The target is a DUF1963 domain-containing protein from the bacterium Novosphingobium chloroacetimidivorans, and the stretch shown may be one domain of it. DUF marks a family whose function was unknown when it was named. The binder is a nanobody, a single antibody domain that reaches its target mainly through three loops, CDR1, CDR2 and CDR3. The structures and binding effects described here all come from computation; none has been measured.

Target sequence: MAIDWQKLPERGSALPFNGDQVLLAVPNRLASGRTDPDFPYELHLARWDDDEGMWATNETDDETDGILWLAAAAPTFWAEIDLPY
Starting nanobody: QVQLVESGGGSVQAGGSLRLSCAASGSISDFLSMAWFRQAPGKGREGVAVISYRPYYADAVKGRFTISQDNAKNTLYLQMNSLKPEDTAMYYCAALRYYSNPYRRSPFSNFDYWGQGTQVTVSS

In silico complex, binder last:
Amino acid sequence: MAIDWQKLPERGSALPFNGDQVLLAVPNRLASGRTDPDFPYELHLARWDDDEGMWATNETDDETDGILWLAAAAPTFWAEIDLPY
Amino acid sequence: QVQLVESGGGSVQAGGSLRLSCAASGSISDFLSMAWFRQAPGKGREGVAVISYRPYYADAVKGRFTISQDNAKNTLYLQMNSLKPEDTAMYYCAALRYYSNPYRRSPFSNFDYWGQGTQVTVSS
């Protein structure tokens, strides 16, 4: 089964979901701004946090011992996740 | 190559309103994020409002300030209502085109392009 990737909206548009953990595709960008052709994306499980204005990942920031945050517009695609049951 | 130019600053009495504008030389739709910052005399520069998906505001301005954009006019706005003397500062427009590092500790981090600023002075 292929993941059903959805585009995240452009700047100024509301997110199509609220509070749920989703799979995010974050482009691996070279200094030129182009996506790395060999490894075009990193994938993250994250939820949007309205209070912080950023994506809260499931990972820990080694320097702060807190949540590793992704910038709001860093991901370009998202997908729903189905937990194993 | 990208230029940001702020306007709309001025002097106003407490309780008043001002609307700041930021005109861009390139298309603002090319930026991943745009923001307003401010710097009062003797203080560090601080984030005021940023727009990516939904607007995000510093606590000090929530409910009083509104960030918005008009892509057709290629302009970012800051509507400032219920102004207080502590809002007195130089206000800067900022923009981000690319994330080379997608991680952040603040939604106001790591903006690439900056305007020259417009002064806002609020008297009691």

Residues are numbered sequentially along each chain, not by an antibody scheme. The target's site combines a loop from Leu8 to Leu15, strand residues including Val26, Glu42, His44, Trp48 and Met54, and a second loop from Leu68 to Pro75. Acidic residues, among them Asp50, Asp61 and Glu63, lie around these largely nonpolar surfaces. In the starting model, CDR1 and CDR2 cover the first loop, with the binder's Tyr53 reaching the target's Leu15, Trp48, Trp55 and Ala72. CDR3 runs along the second loop, pairing backbone to backbone with the target's Ala71 and Trp69. This starting nanobody is the first parent.

The first variant carries Ser29Ile + Tyr56Asn + Tyr103Asn, and its predicted affinity is lower than the parent's. Ser29, in CDR1, has only slight contact with the target's Arg11. Tyr56, in CDR2, hydrogen-bonds to the backbone of Asp51 and lies against Glu52 and Gly53. Tyr103, in CDR3, hydrogen-bonds to Glu42 and His44 and covers Leu68 and Leu70. Asparagine is polar but has no aromatic ring, so the two tyrosine losses may matter. The variant's pose is too uncertain to assign the effect to one replacement, and the parent stays.

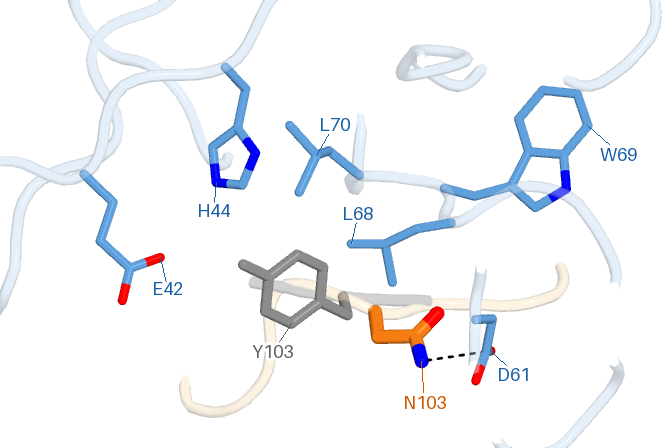
Tyr103Asn in close-up, with the old side chain gray, the new one orange, and target residues including Glu42, His44, Leu68 and Leu70 blue. Throughout, dashed lines are the polar contacts of just the one model drawn; only those that persist from model to model count as bonds in the text.

Next comes Ser29Leu + Tyr98Trp + Pro102Phe, which is also expected to hurt. In the parent, Tyr98 touches the target's Gly33, while Pro102 lies against Val26 and Leu70 and its backbone pairs with that of Ala71. All three new side chains are larger and nonpolar or aromatic, yet the model gives no dependable placement for them. The contacts therefore leave the decline unexplained, and the parent is kept.

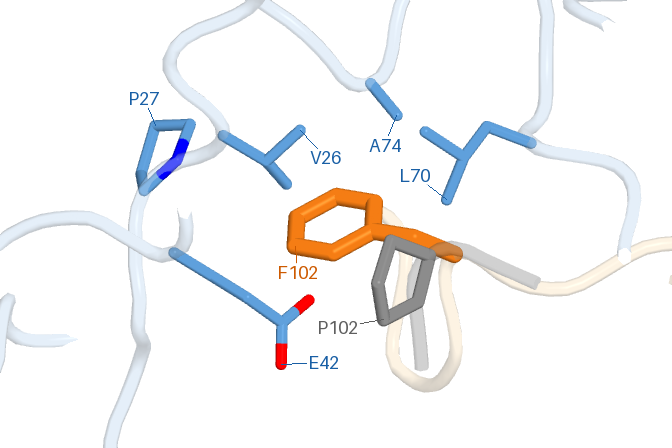
Pro102Phe in close-up, near the target's Val26, Glu42, Leu70 and Ala74.

Ser29Trp + Ser52Gln is predicted to be helpful, and this variant becomes the parent. Trp29 touches the target's Arg11 as lightly as Ser29 did. The clearer change is in CDR2: Gln52 keeps the backbone pairing with Gly12, while its longer side chain adds a hydrogen bond to the backbone of Gly53 and contact with Ala72. That extra reach is a likely source of the gain, though the two replacements are not tested apart.

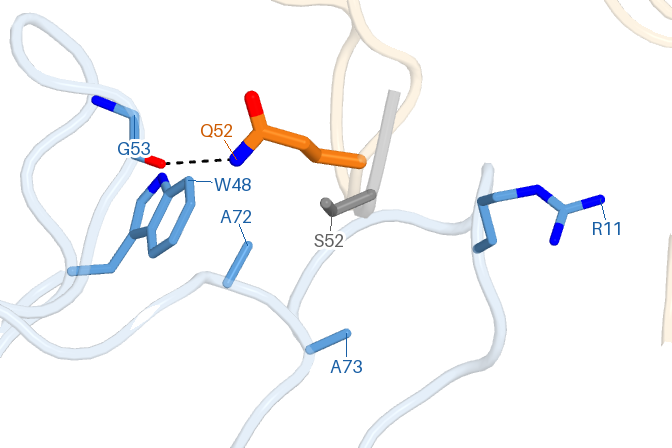
Ser52Gln in close-up, with the target's Arg11, Trp48, Gly53, Ala72 and Ala73.

In the new parent, Tyr53Gly + Tyr98Trp + Tyr103Met makes predicted affinity much lower. Tyr53 sits at the center of CDR2's contact, against the target's Pro9, Leu15, Trp48, Trp55 and Ala72, with a hydrogen bond to Ala72's backbone. Glycine has no side chain to replace any of this, which probably contributes. Tyr103 also gives up its polar group in the same variant, however, so the blame cannot be divided. The parent stands.

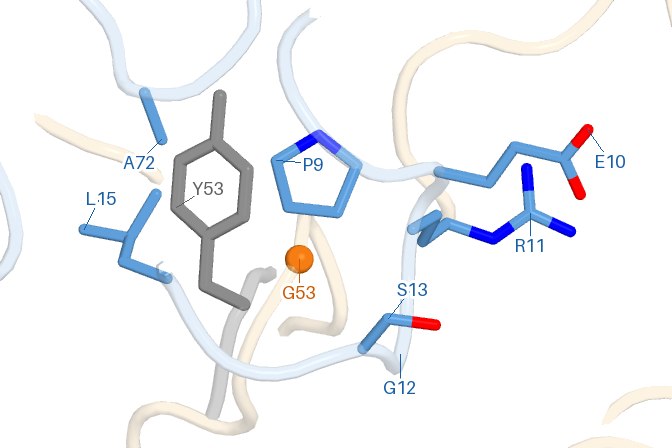
Tyr53Gly in close-up, the variant laid onto the earlier design's pose, with target residues including Pro9, Gly12, Leu15 and Ala72.

Arg104Lys + Ser106Val + Pro107Gly, all in CDR3, is predicted to be strongly harmful. Arg104 pairs through its backbone with the target's Trp69 and lies against Ala71; Ser106 has slight contact with Met54, and Pro107 rests on Gly53 and Met54. Lysine preserves the positive charge, so loss of charge cannot be the explanation at position 104. With no reliable pose for the variant, the cause remains open and the parent is unchanged.

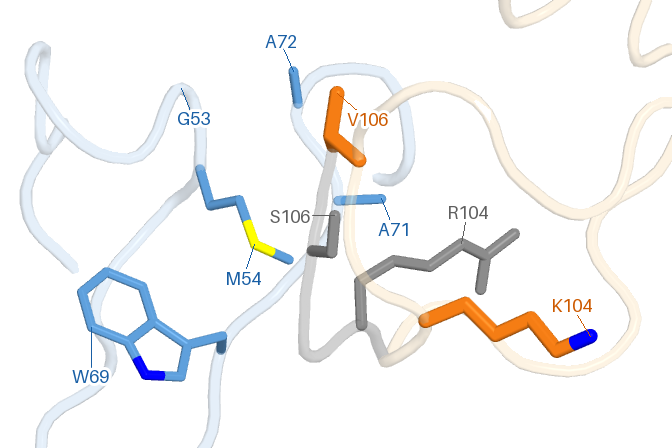
Arg104Lys and Ser106Val in close-up, with the target's Gly53, Met54, Trp69, Ala71 and Ala72.

The variant Ile51Phe + Arg105Pro + Ser106Arg likewise has a far lower predicted affinity. Ile51, in CDR2, covers part of the target's Arg11. Arg105, in CDR3, forms salt bridges with Asp61 and Glu63. Proline is uncharged and cannot maintain those bridges, a plausible reason for much of the damage, although the other two replacements may share in it. The parent does not change.

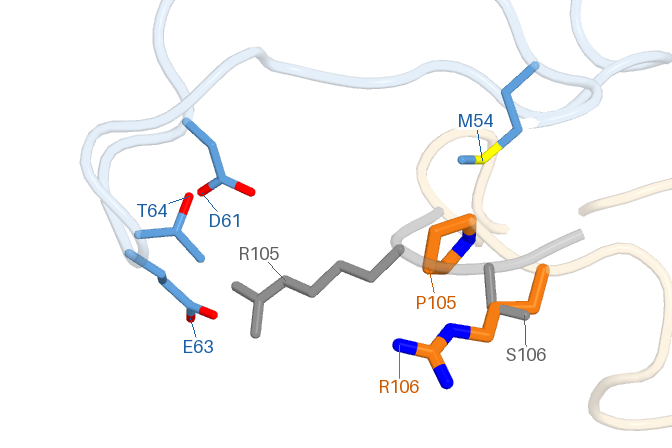
Arg105Pro and Ser106Arg in close-up, with the target's Met54, Asp61, Glu63 and Thr64.

Trp29Gln + Arg104Glu + Ser106Tyr is expected to hurt, and the parent is retained. Gln29 gains a hydrogen bond to the target's Glu10, but Glu104 loses the backbone pairing with Trp69 and keeps only faint contact with Met54 and Ala71. Tyr106 finds no lasting partner. In CDR2, Gln52 and Tyr53 each lose a hydrogen bond to the target's backbone. The broad loss of contacts fits the decline, but does not isolate one replacement.

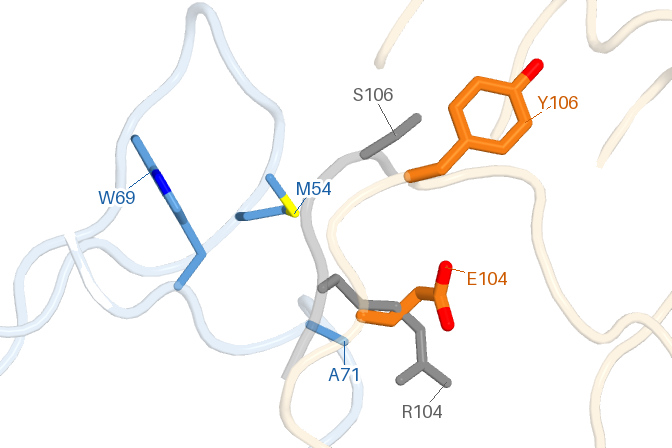
Arg104Glu and Ser106Tyr in close-up, with the target's Met54, Trp69 and Ala71.

With Ser33Tyr + Tyr56Ala + Tyr103Asn, predicted affinity falls far below the parent's. Ser33, in CDR1, makes only marginal contact with the target's Arg11, whereas Tyr56 and Tyr103 are both well engaged. Alanine and asparagine each remove an aromatic ring, which may weaken the interface. Tyr33 adds bulk at the same time, and the new pose is unreliable, so the effects stay entangled. The parent remains in place.

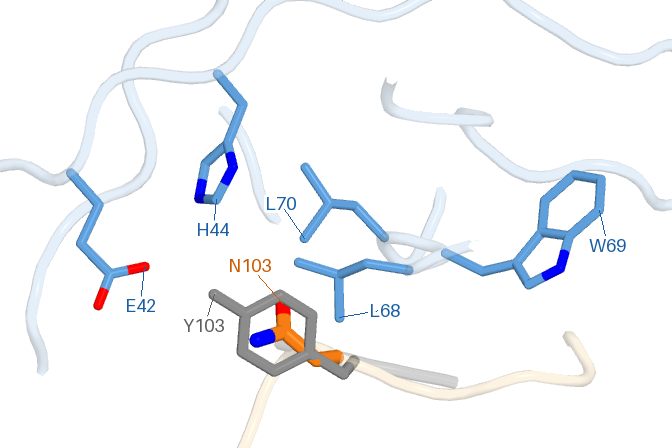
Tyr103Asn in close-up, with the target's Glu42, His44, Leu68, Trp69 and Leu70.

Ser33Ala + Arg54Gln + Arg104Val is predicted to be very helpful, and it becomes the parent. Ala33 changes little in the contacts. Gln54, in CDR2, exchanges a salt bridge with the target's Asp50 for a hydrogen bond to it, adding contact with Ala14 and a hydrogen bond to Leu15's backbone. Val104 keeps the pairing with Trp69 and reaches Met54 as well as Ala71. A nonpolar side chain probably suits those neighbors better than a charged one, though the credit belongs to the set.

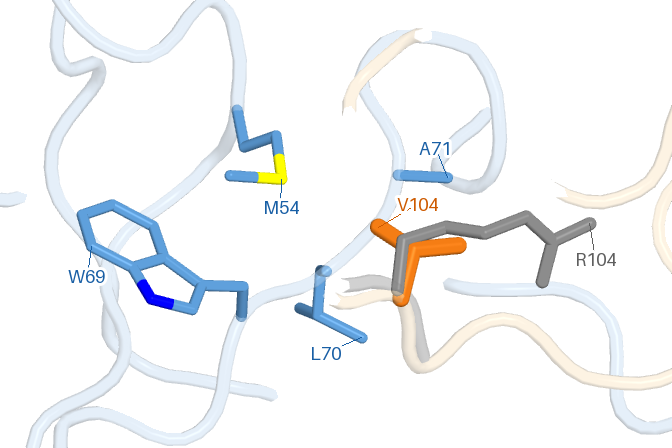
Arg104Val in close-up, with the target's Met54, Trp69, Leu70 and Ala71.

Tyr56Phe + Val104Arg + Arg105Thr, tried on this parent, is predicted to be severely harmful. Phe56 retains contact with the target's Asp51, Glu52 and Gly53 but loses the hydrogen bond to Asp51's backbone. Arg104 no longer touches Met54. Thr105, short and uncharged, gives up the salt bridges to Asp61 and Glu63, a likely part of the cost. The parent holds.

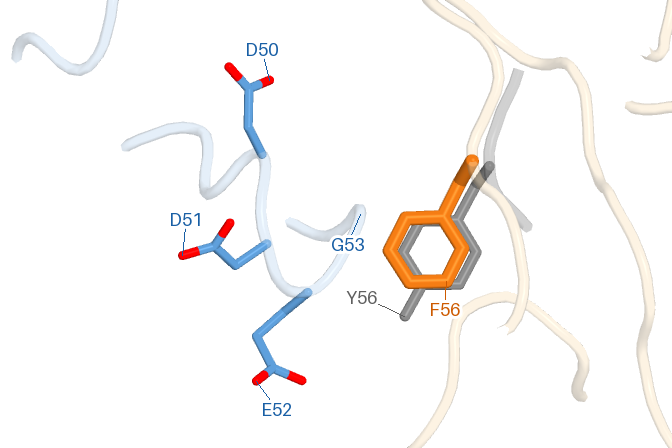
Tyr56Phe in close-up, with the target's Asp50, Asp51, Glu52 and Gly53.

For Pro102Val + Tyr103Ala + Arg105Asn, predicted affinity is lower, and the parent carries on. Val102 still pairs with the target's Ala71 but exchanges contact with Leu70 for contact with Ala74. Ala103 loses both hydrogen bonds and nearly all its contact, while Asn105 loses the salt bridges. Small or uncharged side chains probably cannot replace what Tyr103 and Arg105 provide, but their separate shares are unknown.

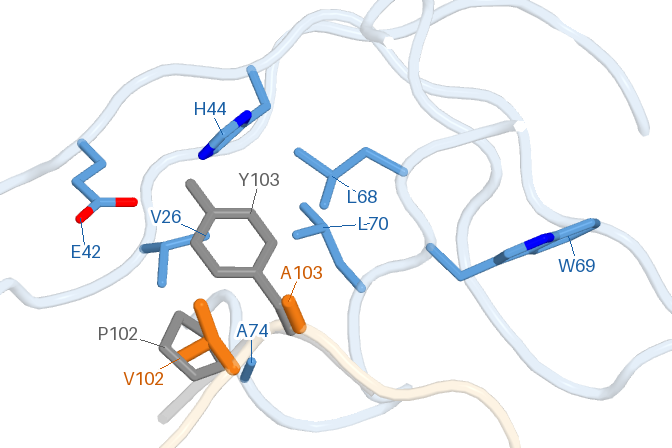
Pro102Val and Tyr103Ala in close-up, with target residues including Val26, Glu42, His44, Leu70 and Ala74.

Gln54Met + Pro102Arg + Arg105Ser is another variant expected to hurt. Met54 keeps contact with the target's Ala14 but loses Gln54's hydrogen bonds to Asp50 and to Leu15's backbone. Arg102 gains a salt bridge with Glu42, while Ser105 gives up those with Asp61 and Glu63. One new charge pair apparently does not make up for the combined losses. The parent is unchanged.

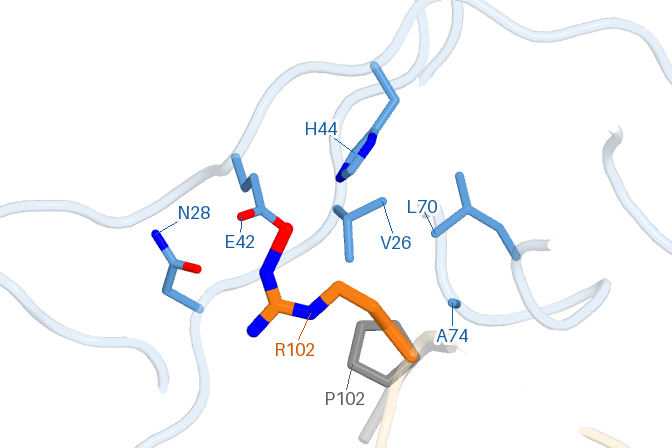
Pro102Arg in close-up, with the target's Val26, Asn28, Glu42, His44, Leu70 and Ala74.

Gln52Ser + Gln54Arg + Val104Arg restores the starting residues at three positions, and predicted affinity is much lower. Ser52 loses contact with the target's Ala72, and Arg104 loses Met54. Arg54 regains its salt bridge with Asp50, and Tyr53 gains a hydrogen bond to Pro75's backbone. These gains do not rescue the variant, which suggests that a salt bridge at position 54 is not enough by itself. The parent stays.

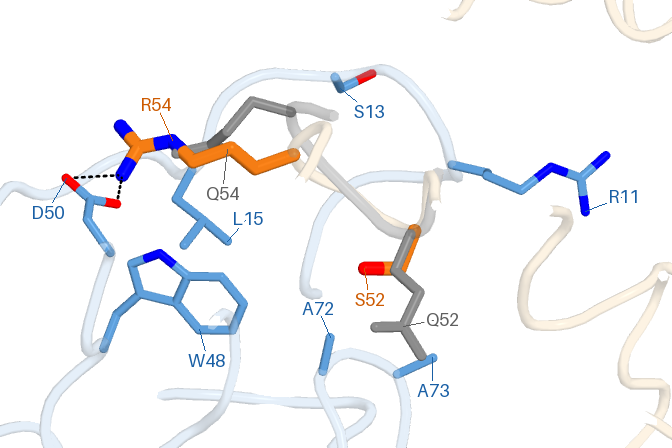
Gln52Ser and Gln54Arg in close-up, with target residues including Arg11, Leu15, Trp48, Asp50 and Ala72.

Leu32Tyr + Ile51Thr + Tyr103Ala is predicted to be harmful. In CDR1, Tyr32 keeps contact with the target's Ala73 and adds a hydrogen bond to Arg29. Thr51 touches Arg11 but no longer Gly12, and Ala103 again loses the bonds to Glu42 and His44. The loss of tyrosine's ring and polar group at position 103 probably outweighs the gain at 32, though Thr51 may contribute. The parent is kept.

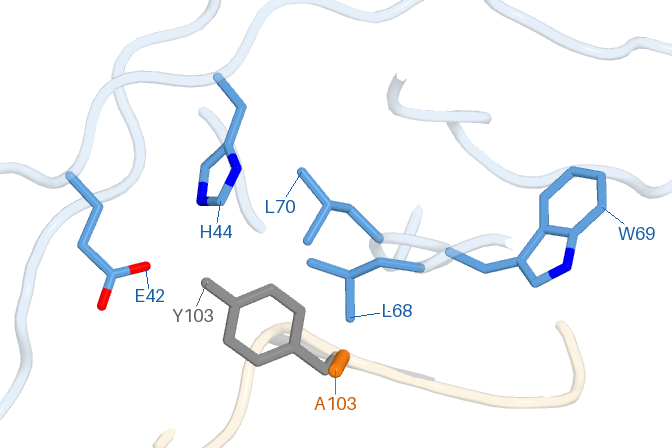
Tyr103Ala in close-up, with the target's Glu42, His44, Leu68, Trp69 and Leu70.

Tyr98Lys + Pro102Leu + Tyr103Met also has a lower predicted affinity, leaving the parent as it was. Lys98 has no lasting contact, and Leu102 keeps Val26 but not Leu70. Met103 still covers the target's Leu68 and Leu70 yet loses the hydrogen bonds to Glu42 and His44. Nonpolar contact alone may therefore be too little at position 103, with the caveat that three residues change together.

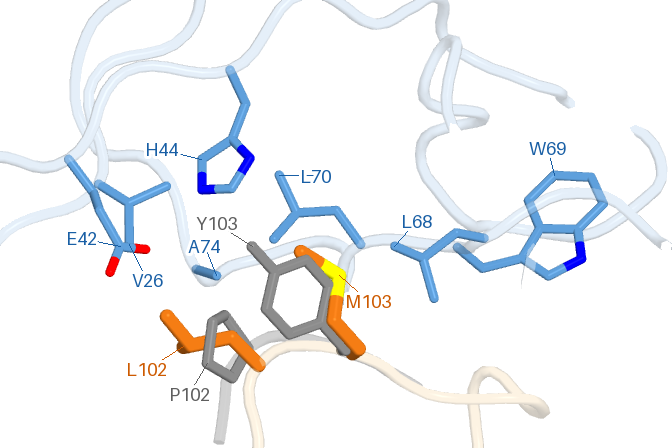
Pro102Leu and Tyr103Met in close-up, with target residues including Val26, Glu42, His44, Leu68 and Leu70.

Phe31His + Ala33Ser + Ile51Tyr is predicted to be helpful, and this variant replaces the parent. In CDR1, His31 loses its backbone hydrogen bond to the target's Arg11, but the backbone of Leu32 gains one. Ser33 remains marginal. Tyr51 still covers Arg11 and Gly12, now with a larger aromatic side chain, while Tyr53 gains contact with Trp55 and Val104 with Trp69. The gain cannot be assigned to any single replacement.

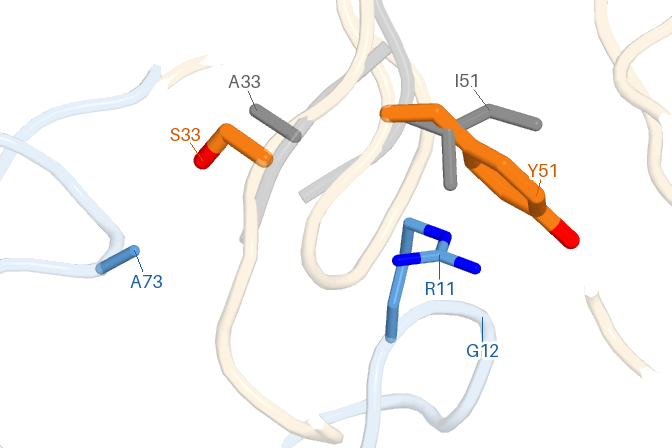
Ile51Tyr and Ala33Ser in close-up, with the target's Arg11, Gly12 and Ala73.

This last parent is the best design overall, and its predicted affinity is far higher than that of the starting nanobody. Its modelled interface carries moderate confidence.

Final nanobody: QVQLVESGGGSVQAGGSLRLSCAASGSIWDHLSMAWFRQAPGKGREGVAVYQYQPYYADAVKGRFTISQDNAKNTLYLQMNSLKPEDTAMYYCAALRYYSNPYVRSPFSNFDYWGQGTQVTVSS

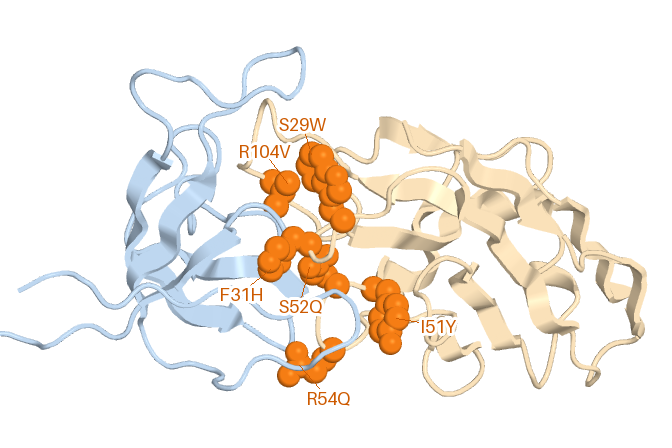
The whole final complex, target pale blue and binder pale orange, with side chains that differ from the start shown as orange spheres.

The predictions favor a binder that keeps its aromatic and charged anchors and adjusts the side chains between them. Tyr103 is the most repeatedly tested anchor: asparagine, methionine and alanine all appear only in weaker variants, consistent with a need for both a ring and a polar group near the target's Glu42, His44, Leu68 and Leu70. Arg105 faces Asp61 and Glu63, and every uncharged replacement there accompanies a decline. Tyr53 fills the surface between Leu15, Trp48 and Ala72; glycine is a poor choice. Tyr56 and Pro102 also look worth keeping, since no replacement at either appears in an improved variant.

Elsewhere, the favored side chains differ from the starting ones. Position 104 appears to want valine beside the target's Met54 and Ala71, rather than arginine, lysine or glutamate. Glutamine is favored at 52 and 54, where it can combine reach with hydrogen bonding, and tyrosine at 51 over Arg11 and Gly12. Tryptophan at 29 belongs to an improved variant, but its slight contact does not explain why. Position 33 accepts serine or alanine, while tyrosine appears only in a much weaker variant. Most of these residues change in company, so the lessons are strongest where several variants agree, and all of them await measurement.